Minibinder variants against a PadR-like transcriptional regulator

The target is a transcriptional regulator of the PadR-like family, from Bacillota.

Target sequence: MGRKKALDENILTDSTYYILLALSVPKHGYAIMQEVSEKSNETVEIGPASLYTILNKLQKNNLIELIEDSTDRRKCYKLTERGKEIIIHDIERRKKMVEYGEEVLNIIKG

Starting binder sequence: SEEEEREKFEAAIQFLKNILDGAENPVKKGENLEEIMDEKEFEAYMSELARMGRKVGLYDEFLEVYEEAKAAREAAEAARAQ

Computed backbone of the complex, before any changes:
Amino acid sequence: MGRKKALDENILTDSTYYILLALSVPKHGYAIMQEVSEKSNETVEIGPASLYTILNKLQKNNLIELIEDSTDRRKCYKLTERGKEIIIHDIERRKKMVEYGEEVLNIIKG
Amino acid sequence: SEEEEREKFEAAIQFLKNILDGAENPVKKGENLEEIMDEKEFEAYMSELARMGRKVGLYDEFLEVYEEAKAAREAAEAARAQ
């Protein structure tokens, strides 16, 4: 229980955030790397070793799971229901951060 | 920091060890690796791990796991050629 709560539901790192979003569609590790780079406009780059270390942690915390690819002996990763819930919470957290930032911009420009 | 880089290296090493230790024989070890990474991904993983190991002075630790992983993949390939 304590070890499975190592991932704080309050805060995802940017890398973990993008990895979880990329897994909205099940995919292999290399495809995750490519989507993270593309969707972050290359501001987040994850090497293969770092990627699989993060994936292992997410799997141990039941945020993602491996599934069989019916056409390949390789396995894909997909979100669990808990993984989806964590994404939803972090999106809302980031939305509030942006809202505050915009409020400050209106004052400064004001 | 160099300490953070060492921790990243050790975690990446442990990920591979966990896969390899999940089976007793080299053919099954190789099959387990192939389920996670294809050959290009394996080469990229090992290249990154080698670079990290050199940077933190633990290249011998990389070599140890690399030789086992490479032998396992070769064993799985040989078994399929039968």

All structures and outcomes here are a model's predictions, not measurements.

Trial 1 changes binder Gln14 to Glu in helix 1 and Glu48 to Asp in helix 3. The model finds this variant more likely to bind, and it becomes the parent sequence. Neither residue at 14 has a steady target contact. Asp48 keeps the hydrogen bond to the backbone of target Ala49, while its packing shifts from target Gly47 to Pro48. The shorter acid may fit this spot better, though the trial does not separate the substitutions.

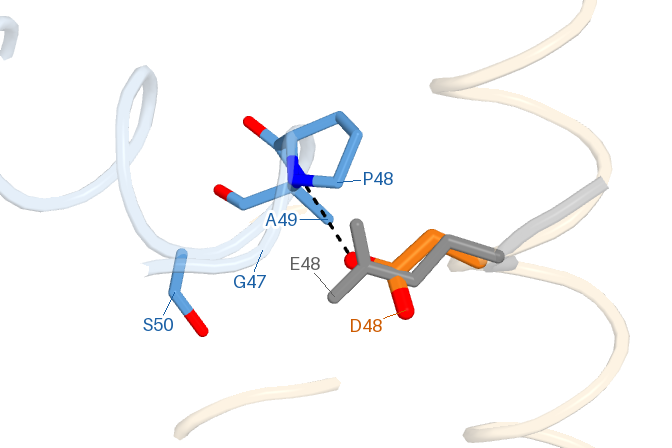
Binder Glu48 (gray) to Asp (orange), with target Gly47, Pro48, Ala49 and Ser50 in blue. Here and below, any dashes link polar atoms that lie close in one sampled model; some don't hold up in repeat predictions, and the text doesn't count them.

Trial 2 changes Glu41 to Gln and Tyr45 to Gln in the binder's helix 3. By the model, binding is far less likely. In the parent sequence, Glu41 lies against target Tyr30 and forms a salt bridge with target Arg74, while Tyr45 covers target Pro48, Ala49 and Tyr52. The variant cannot be placed reliably; losing the charge, the ring or both may be the cause.

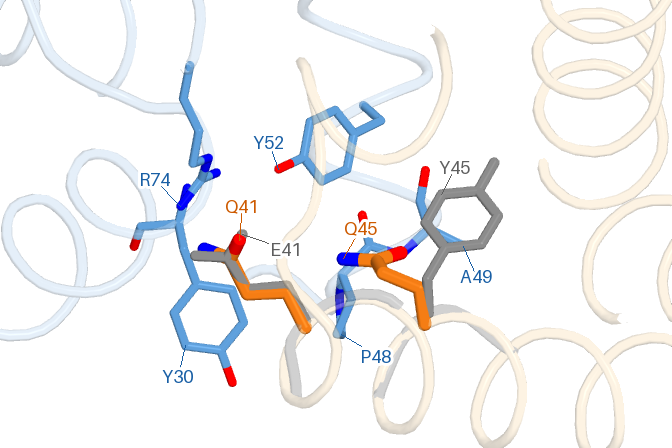
Glu41 to Gln and Tyr45 to Gln, overlaid on the parent pose beside target Tyr30, Pro48, Tyr52 and Arg74.

Trial 3 pairs Met37 to Phe, in a binder loop, with Asp48 to Glu. The result is predicted to be less likely to bind. Phe37 meets target Tyr52 as methionine does, and Glu48 adds contact with target Gly47, but binder Ile36 loses its backbone hydrogen bond to Tyr52. Either larger side chain could be disturbing the fit.

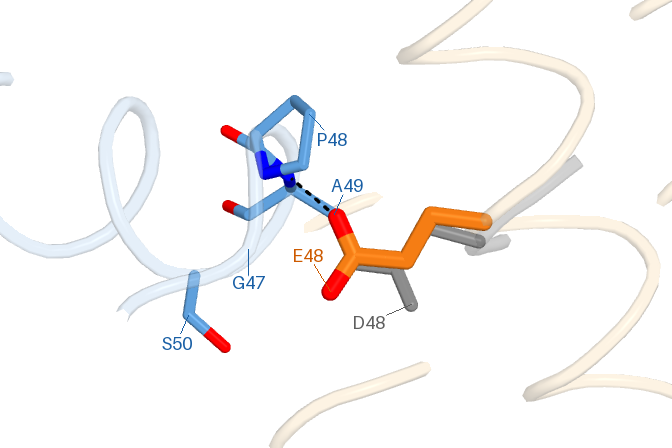
Asp48 to Glu beside target Gly47, Pro48, Ala49 and Ser50.

Trial 4 changes Ala12 to Ser in helix 1, leaving the binder about as likely to bind in the model. Alanine only grazes target Ala49 and Thr53, whereas serine hydrogen bonds to Thr53. Binder Ala11 loses its packing on that threonine, however, and binder Ile36 loses backbone hydrogen bonds to the target, so gains and losses may cancel. Ala12 stays.

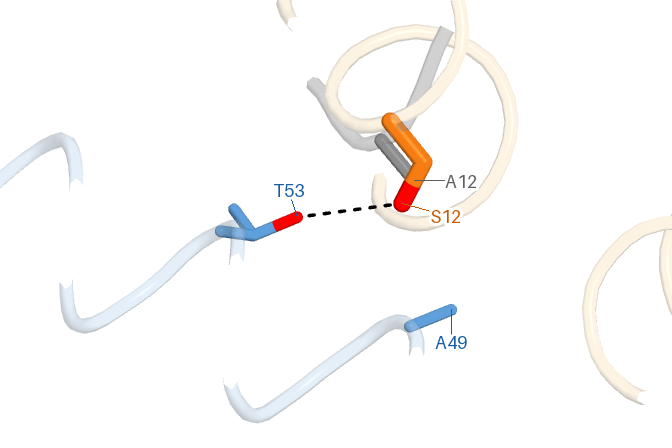
Ala12 to Ser with target Ala49 and Thr53.

Trial 5 makes Asp48 to Trp and Met52 to Leu in binder helix 3. The model rates this far less likely to bind and gives no dependable arrangement. Met52 of the parent sequence only brushes target Ala49, while Asp48 hydrogen bonds to that residue's backbone. A bulky indole plausibly suits this site poorly, but the leucine may also contribute.

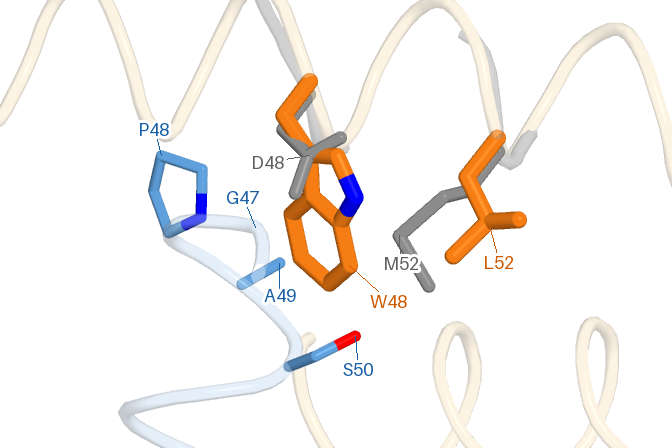
Asp48 to Trp and Met52 to Leu, overlaid on the parent pose near target Gly47 through Ser50.

Trial 6 changes Lys8 to Ile in binder helix 1. Binding becomes more likely, by the model, and Ile8 joins the parent sequence. Lysine hardly reaches target Thr53, while isoleucine rests on target Ala49 and Ser50, and binder Leu49 also comes against Ala49. A compact nonpolar group seems to cover these small residues well enough to outweigh some lost contacts with target Tyr52 and Thr53.

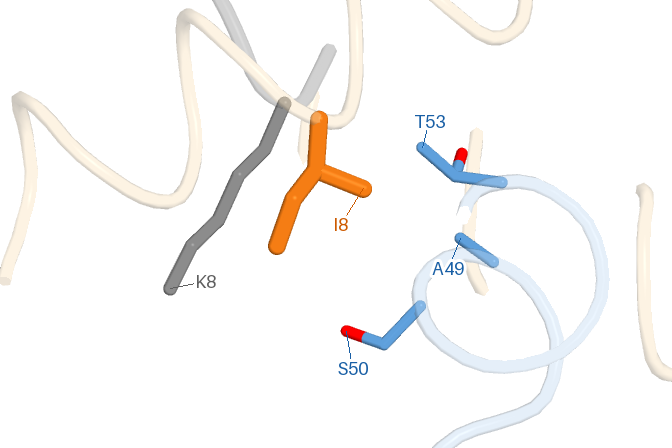
Lys8 to Ile with target Ala49, Ser50 and Thr53.

In trial 7, binder Glu41 to Ser makes the design far less likely to bind in the prediction. Glutamate packs against target Tyr30, hydrogen bonds to its backbone and pairs with target Arg74. The variant has no trustworthy placement, probably because serine lacks both the reach and the charge to link those residues.

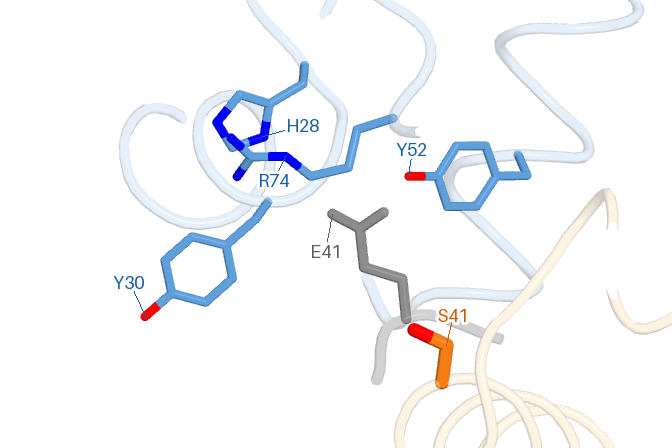
Glu41 to Ser among target His28, Tyr30, Tyr52 and Arg74.

Trial 8 changes Glu35 to Pro and Ile36 to Thr in binder helix 2. The pair is far less likely to bind according to the model, which cannot position it with confidence. Glu35 normally holds target Lys75 through packing, a salt bridge and a hydrogen bond between backbones, and Ile36 leans on target Tyr52. Proline removes the charge and constrains the backbone, while threonine offers less nonpolar surface; either could matter.

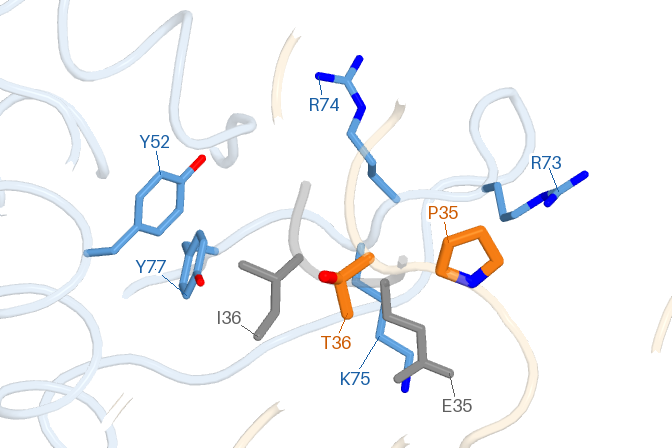
Glu35 to Pro and Ile36 to Thr, overlaid on the parent pose near target Tyr52, Arg74 and Lys75.

Trial 9 combines binder Glu35 to Met with Tyr45 to Gln, and the model judges binding far less likely. The binder sits differently. Met35 gives up target Lys75 and only skims target Tyr30 and Gln34. Gln45 leaves target Tyr52 and hydrogen bonds to target Ala49 and Ser50. These new polar contacts apparently cannot replace the lost salt bridge and ring packing.

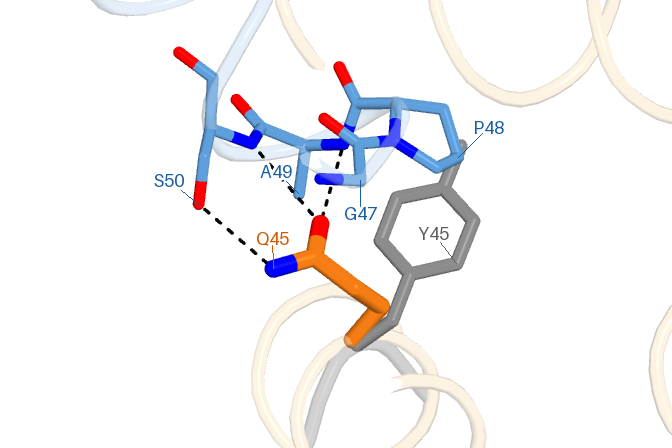
Tyr45 to Gln near target Gly47 through Ser50, with the parent binder overlaid on the new pose.

Trial 10 introduces Glu35 to Asp and Met52 to Trp into the binder. Its modelled chance of binding falls sharply, and no reliable complex emerges. Aspartate keeps the charge but may be too short to engage target Lys75 as glutamate does. Tryptophan may also crowd target Ala49, which methionine only just reaches.

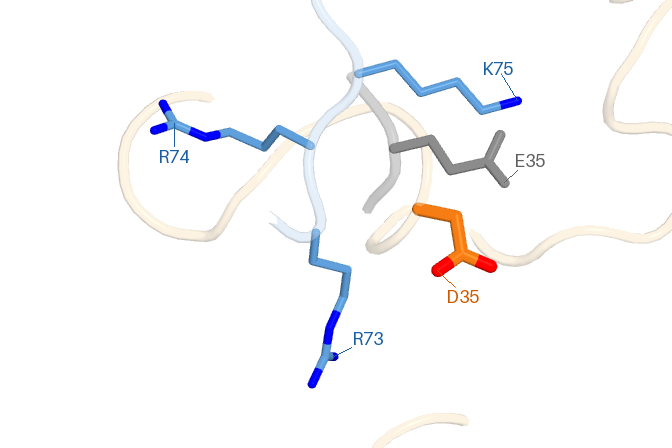
Glu35 to Asp, overlaid on the parent pose beside target Arg73, Arg74 and Lys75.

Trial 11 changes binder Glu34 to Asp in helix 2, along with Met37 to Phe and Asp48 to Glu. This variant is less likely to bind, by the model. The shorter Asp34 loses the salt bridge to target Arg73. Phe37 adds target Tyr30 to its contacts and Glu48 adds target Gly47, but those substitutions already fared poorly together in trial 3, so the lost bridge need not be the cause.

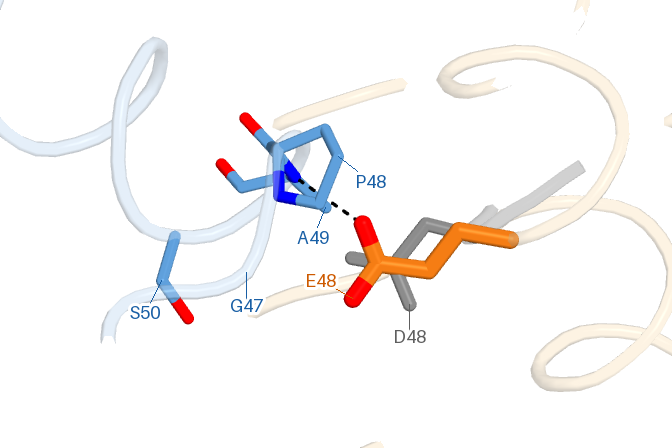
Asp48 to Glu with target Gly47 through Ser50.

Trial 12 makes binder Ile36 to Glu and Glu41 to Met. The model considers binding far less likely and leaves the placement uncertain. A charge replaces the nonpolar group against target Tyr52, and methionine cannot reproduce Glu41's salt bridge to target Arg74 and is a poor partner for the backbone of target Tyr30. Either mismatch could explain the result.

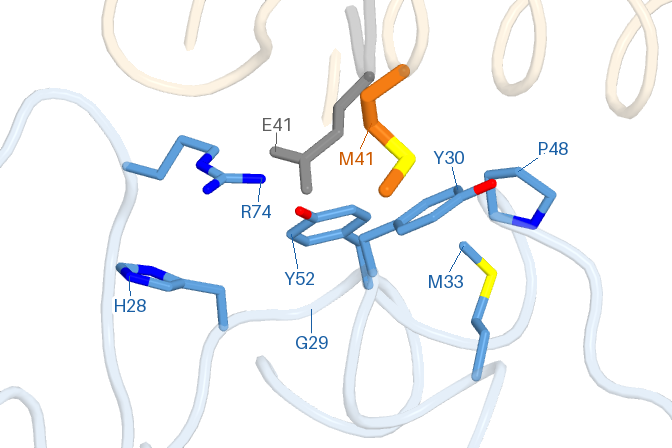
Glu41 to Met among target Tyr30, Met33, Pro48, Tyr52 and Arg74.

Trial 13 changes Glu3 to Asp, Glu31 to Asn and Gly53 to Ala, in binder helices 1, 2 and 3 respectively. Binding is predicted to be less likely. Positions 3 and 53 have no steady target contact before or after. Asn31 newly touches target Leu66 and hydrogen bonds to target Lys75, but binder Glu34 and Arg80 lose contact with target Arg73, which may be an unfavorable exchange.

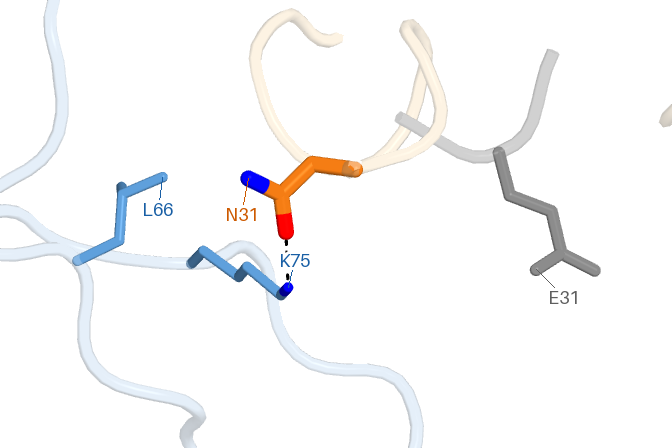
Glu31 to Asn near target Leu66 and Lys75, with the parent binder overlaid on the new pose.

Trial 14 changes Lys40 to Glu, Tyr45 to Leu and Asp48 to Glu in binder helix 3. The combination is more likely to bind in the model, and all three enter the parent sequence. Position 40 makes no steady contact, Leu45 covers target Pro48, Ala49 and Tyr52 as tyrosine does, and Glu48 retains the bond to the Ala49 backbone. Binder Ala11, Ala12 and Phe15 gain packing on the target. The smaller leucine may let helix 1 settle closer, though its effect is not isolated.

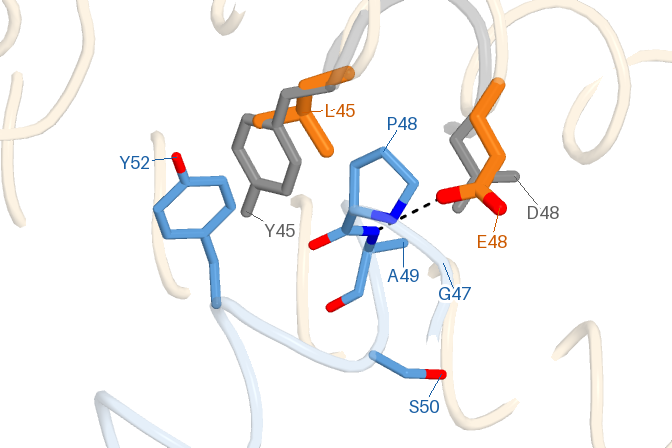
Tyr45 to Leu and Asp48 to Glu with target Gly47 through Ser50 and Tyr52.

Trial 15 makes binder Glu48 to Asp alone. The model finds binding more likely, and the substitution is carried forward. Aspartate drops contact with target Gly47 but keeps target Pro48 and the hydrogen bond to the backbone of target Ala49, while binder Glu40 now rests on target Tyr30. The shorter acid earns the credit here, perhaps by making the same bond with less flexibility to give up.

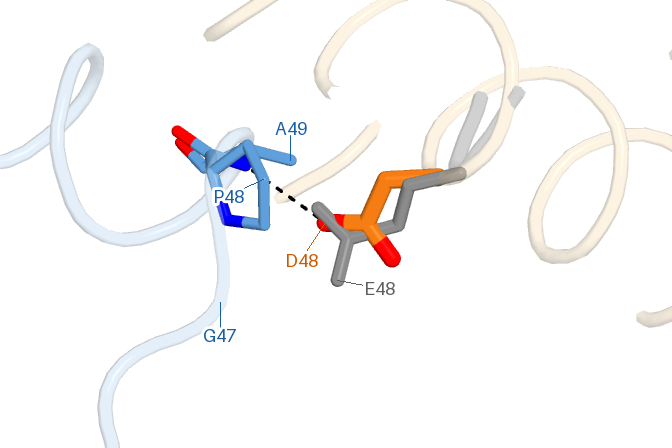
Glu48 to Asp beside target Gly47, Pro48 and Ala49.

Trial 16 shortens binder Glu41 to Asp, which is less likely to bind, by the model. The salt bridge to target Arg74 survives, but the packing on target Tyr30 and the hydrogen bond to its backbone disappear. This position appears to need glutamate's length as well as its charge.

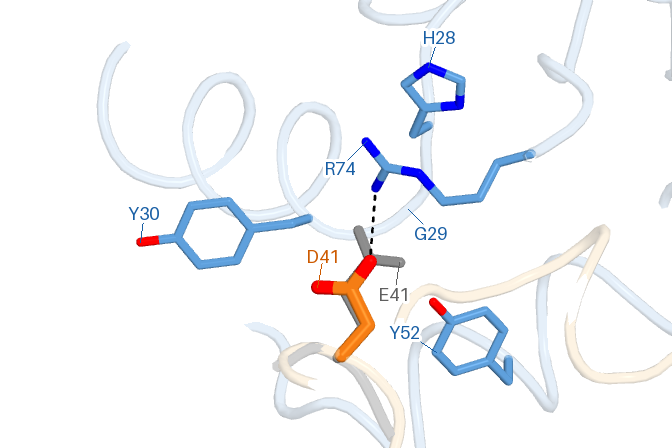
Glu41 to Asp among target His28, Gly29, Tyr30, Tyr52 and Arg74.

In trial 17, binder Leu45 to Ile makes binding far less likely in the model. Isoleucine still meets target Pro48 and Tyr52 but loses target Ala49, as does binder Ala12, and binder Met37 leaves Tyr52. Branching next to the backbone may alter how helix 3 sits, although these modest contact changes do not fully explain so large a drop.

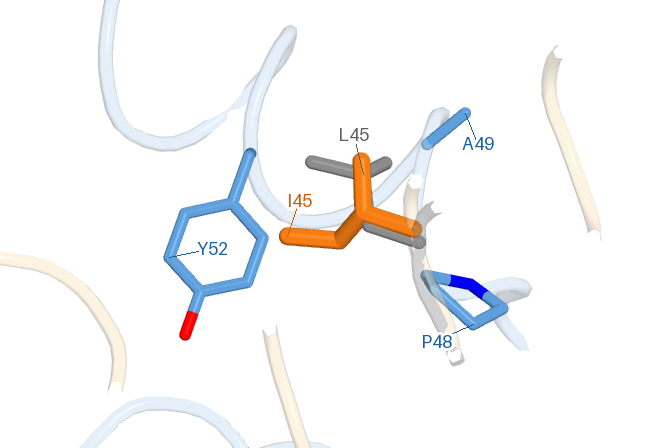
Leu45 to Ile with target Pro48, Ala49 and Tyr52.

Trial 18 combines Asp38 to Ser, in the binder loop before helix 3, with Leu45 to Tyr and Asp48 to Glu. By the model, this design is far less likely to bind. Serine loses the salt bridge to target Arg74 and scarcely contacts it. Tyr45 keeps leucine's partners, and Glu48 undoes the favorable substitution of trial 15. The missing charge plausibly adds to the cost, but its share is unknown.

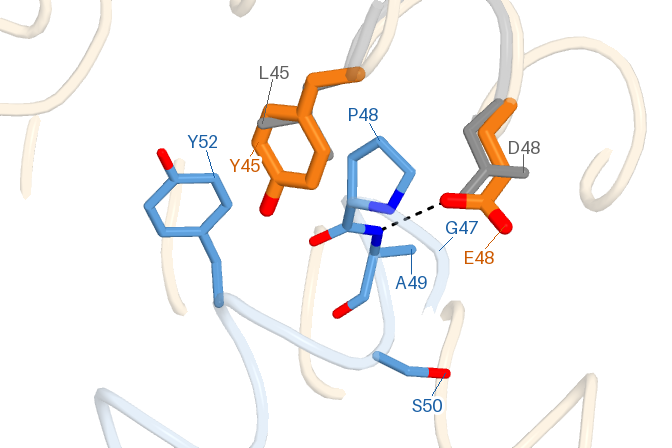
Leu45 to Tyr and Asp48 to Glu with target Gly47 through Ser50 and Tyr52.

The best design is that of trial 15, which the model rates far more likely to bind than the start. It carries Lys8 to Ile, Gln14 to Glu, Lys40 to Glu, Tyr45 to Leu and Glu48 to Asp.

Final binder sequence: SEEEEREIFEAAIEFLKNILDGAENPVKKGENLEEIMDEEEFEALMSDLARMGRKVGLYDEFLEVYEEAKAAREAAEAARAQ

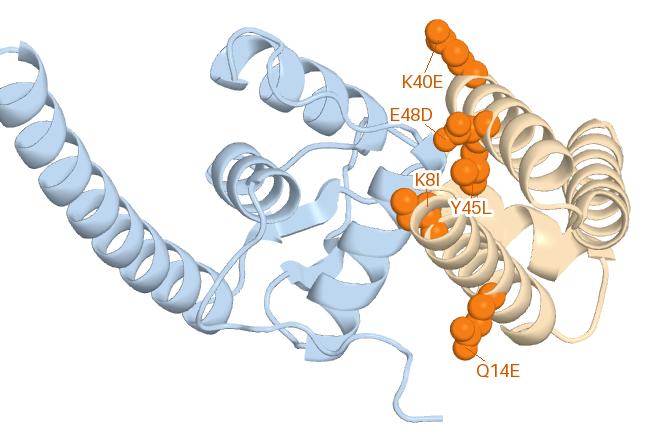
The final complex, with the target in pale blue, the binder in pale orange and side chains that differ from the start as orange spheres.

The predictions favor a binder that presents acids to the target's basic loop: binder Glu34 to target Arg73, Glu35 to target Lys75, and Asp38 and Glu41 to target Arg74. The evidence is clearest for Glu41, which also reaches target Tyr30; the others change only alongside further substitutions. Along the target helix from Pro48 to Asn56, the favored binder surface is mostly nonpolar, with Ile8 and Leu45 supported by Ala11, Ala12, Phe15, Ile36 and Met37. At its edge, binder Asp48 is preferred over glutamate for bonding to the backbone of target Ala49.

The predictions argue against shortening or neutralizing binder Glu41 and against isoleucine at 45. Combined substitutions also caution against glutamine at 45, tryptophan at 48 or 52, phenylalanine at 37, polar residues at 36, and replacing Glu35 or Asp38. They favor keeping the existing charge pairs and close nonpolar fit over adding a hydrogen bond at their expense.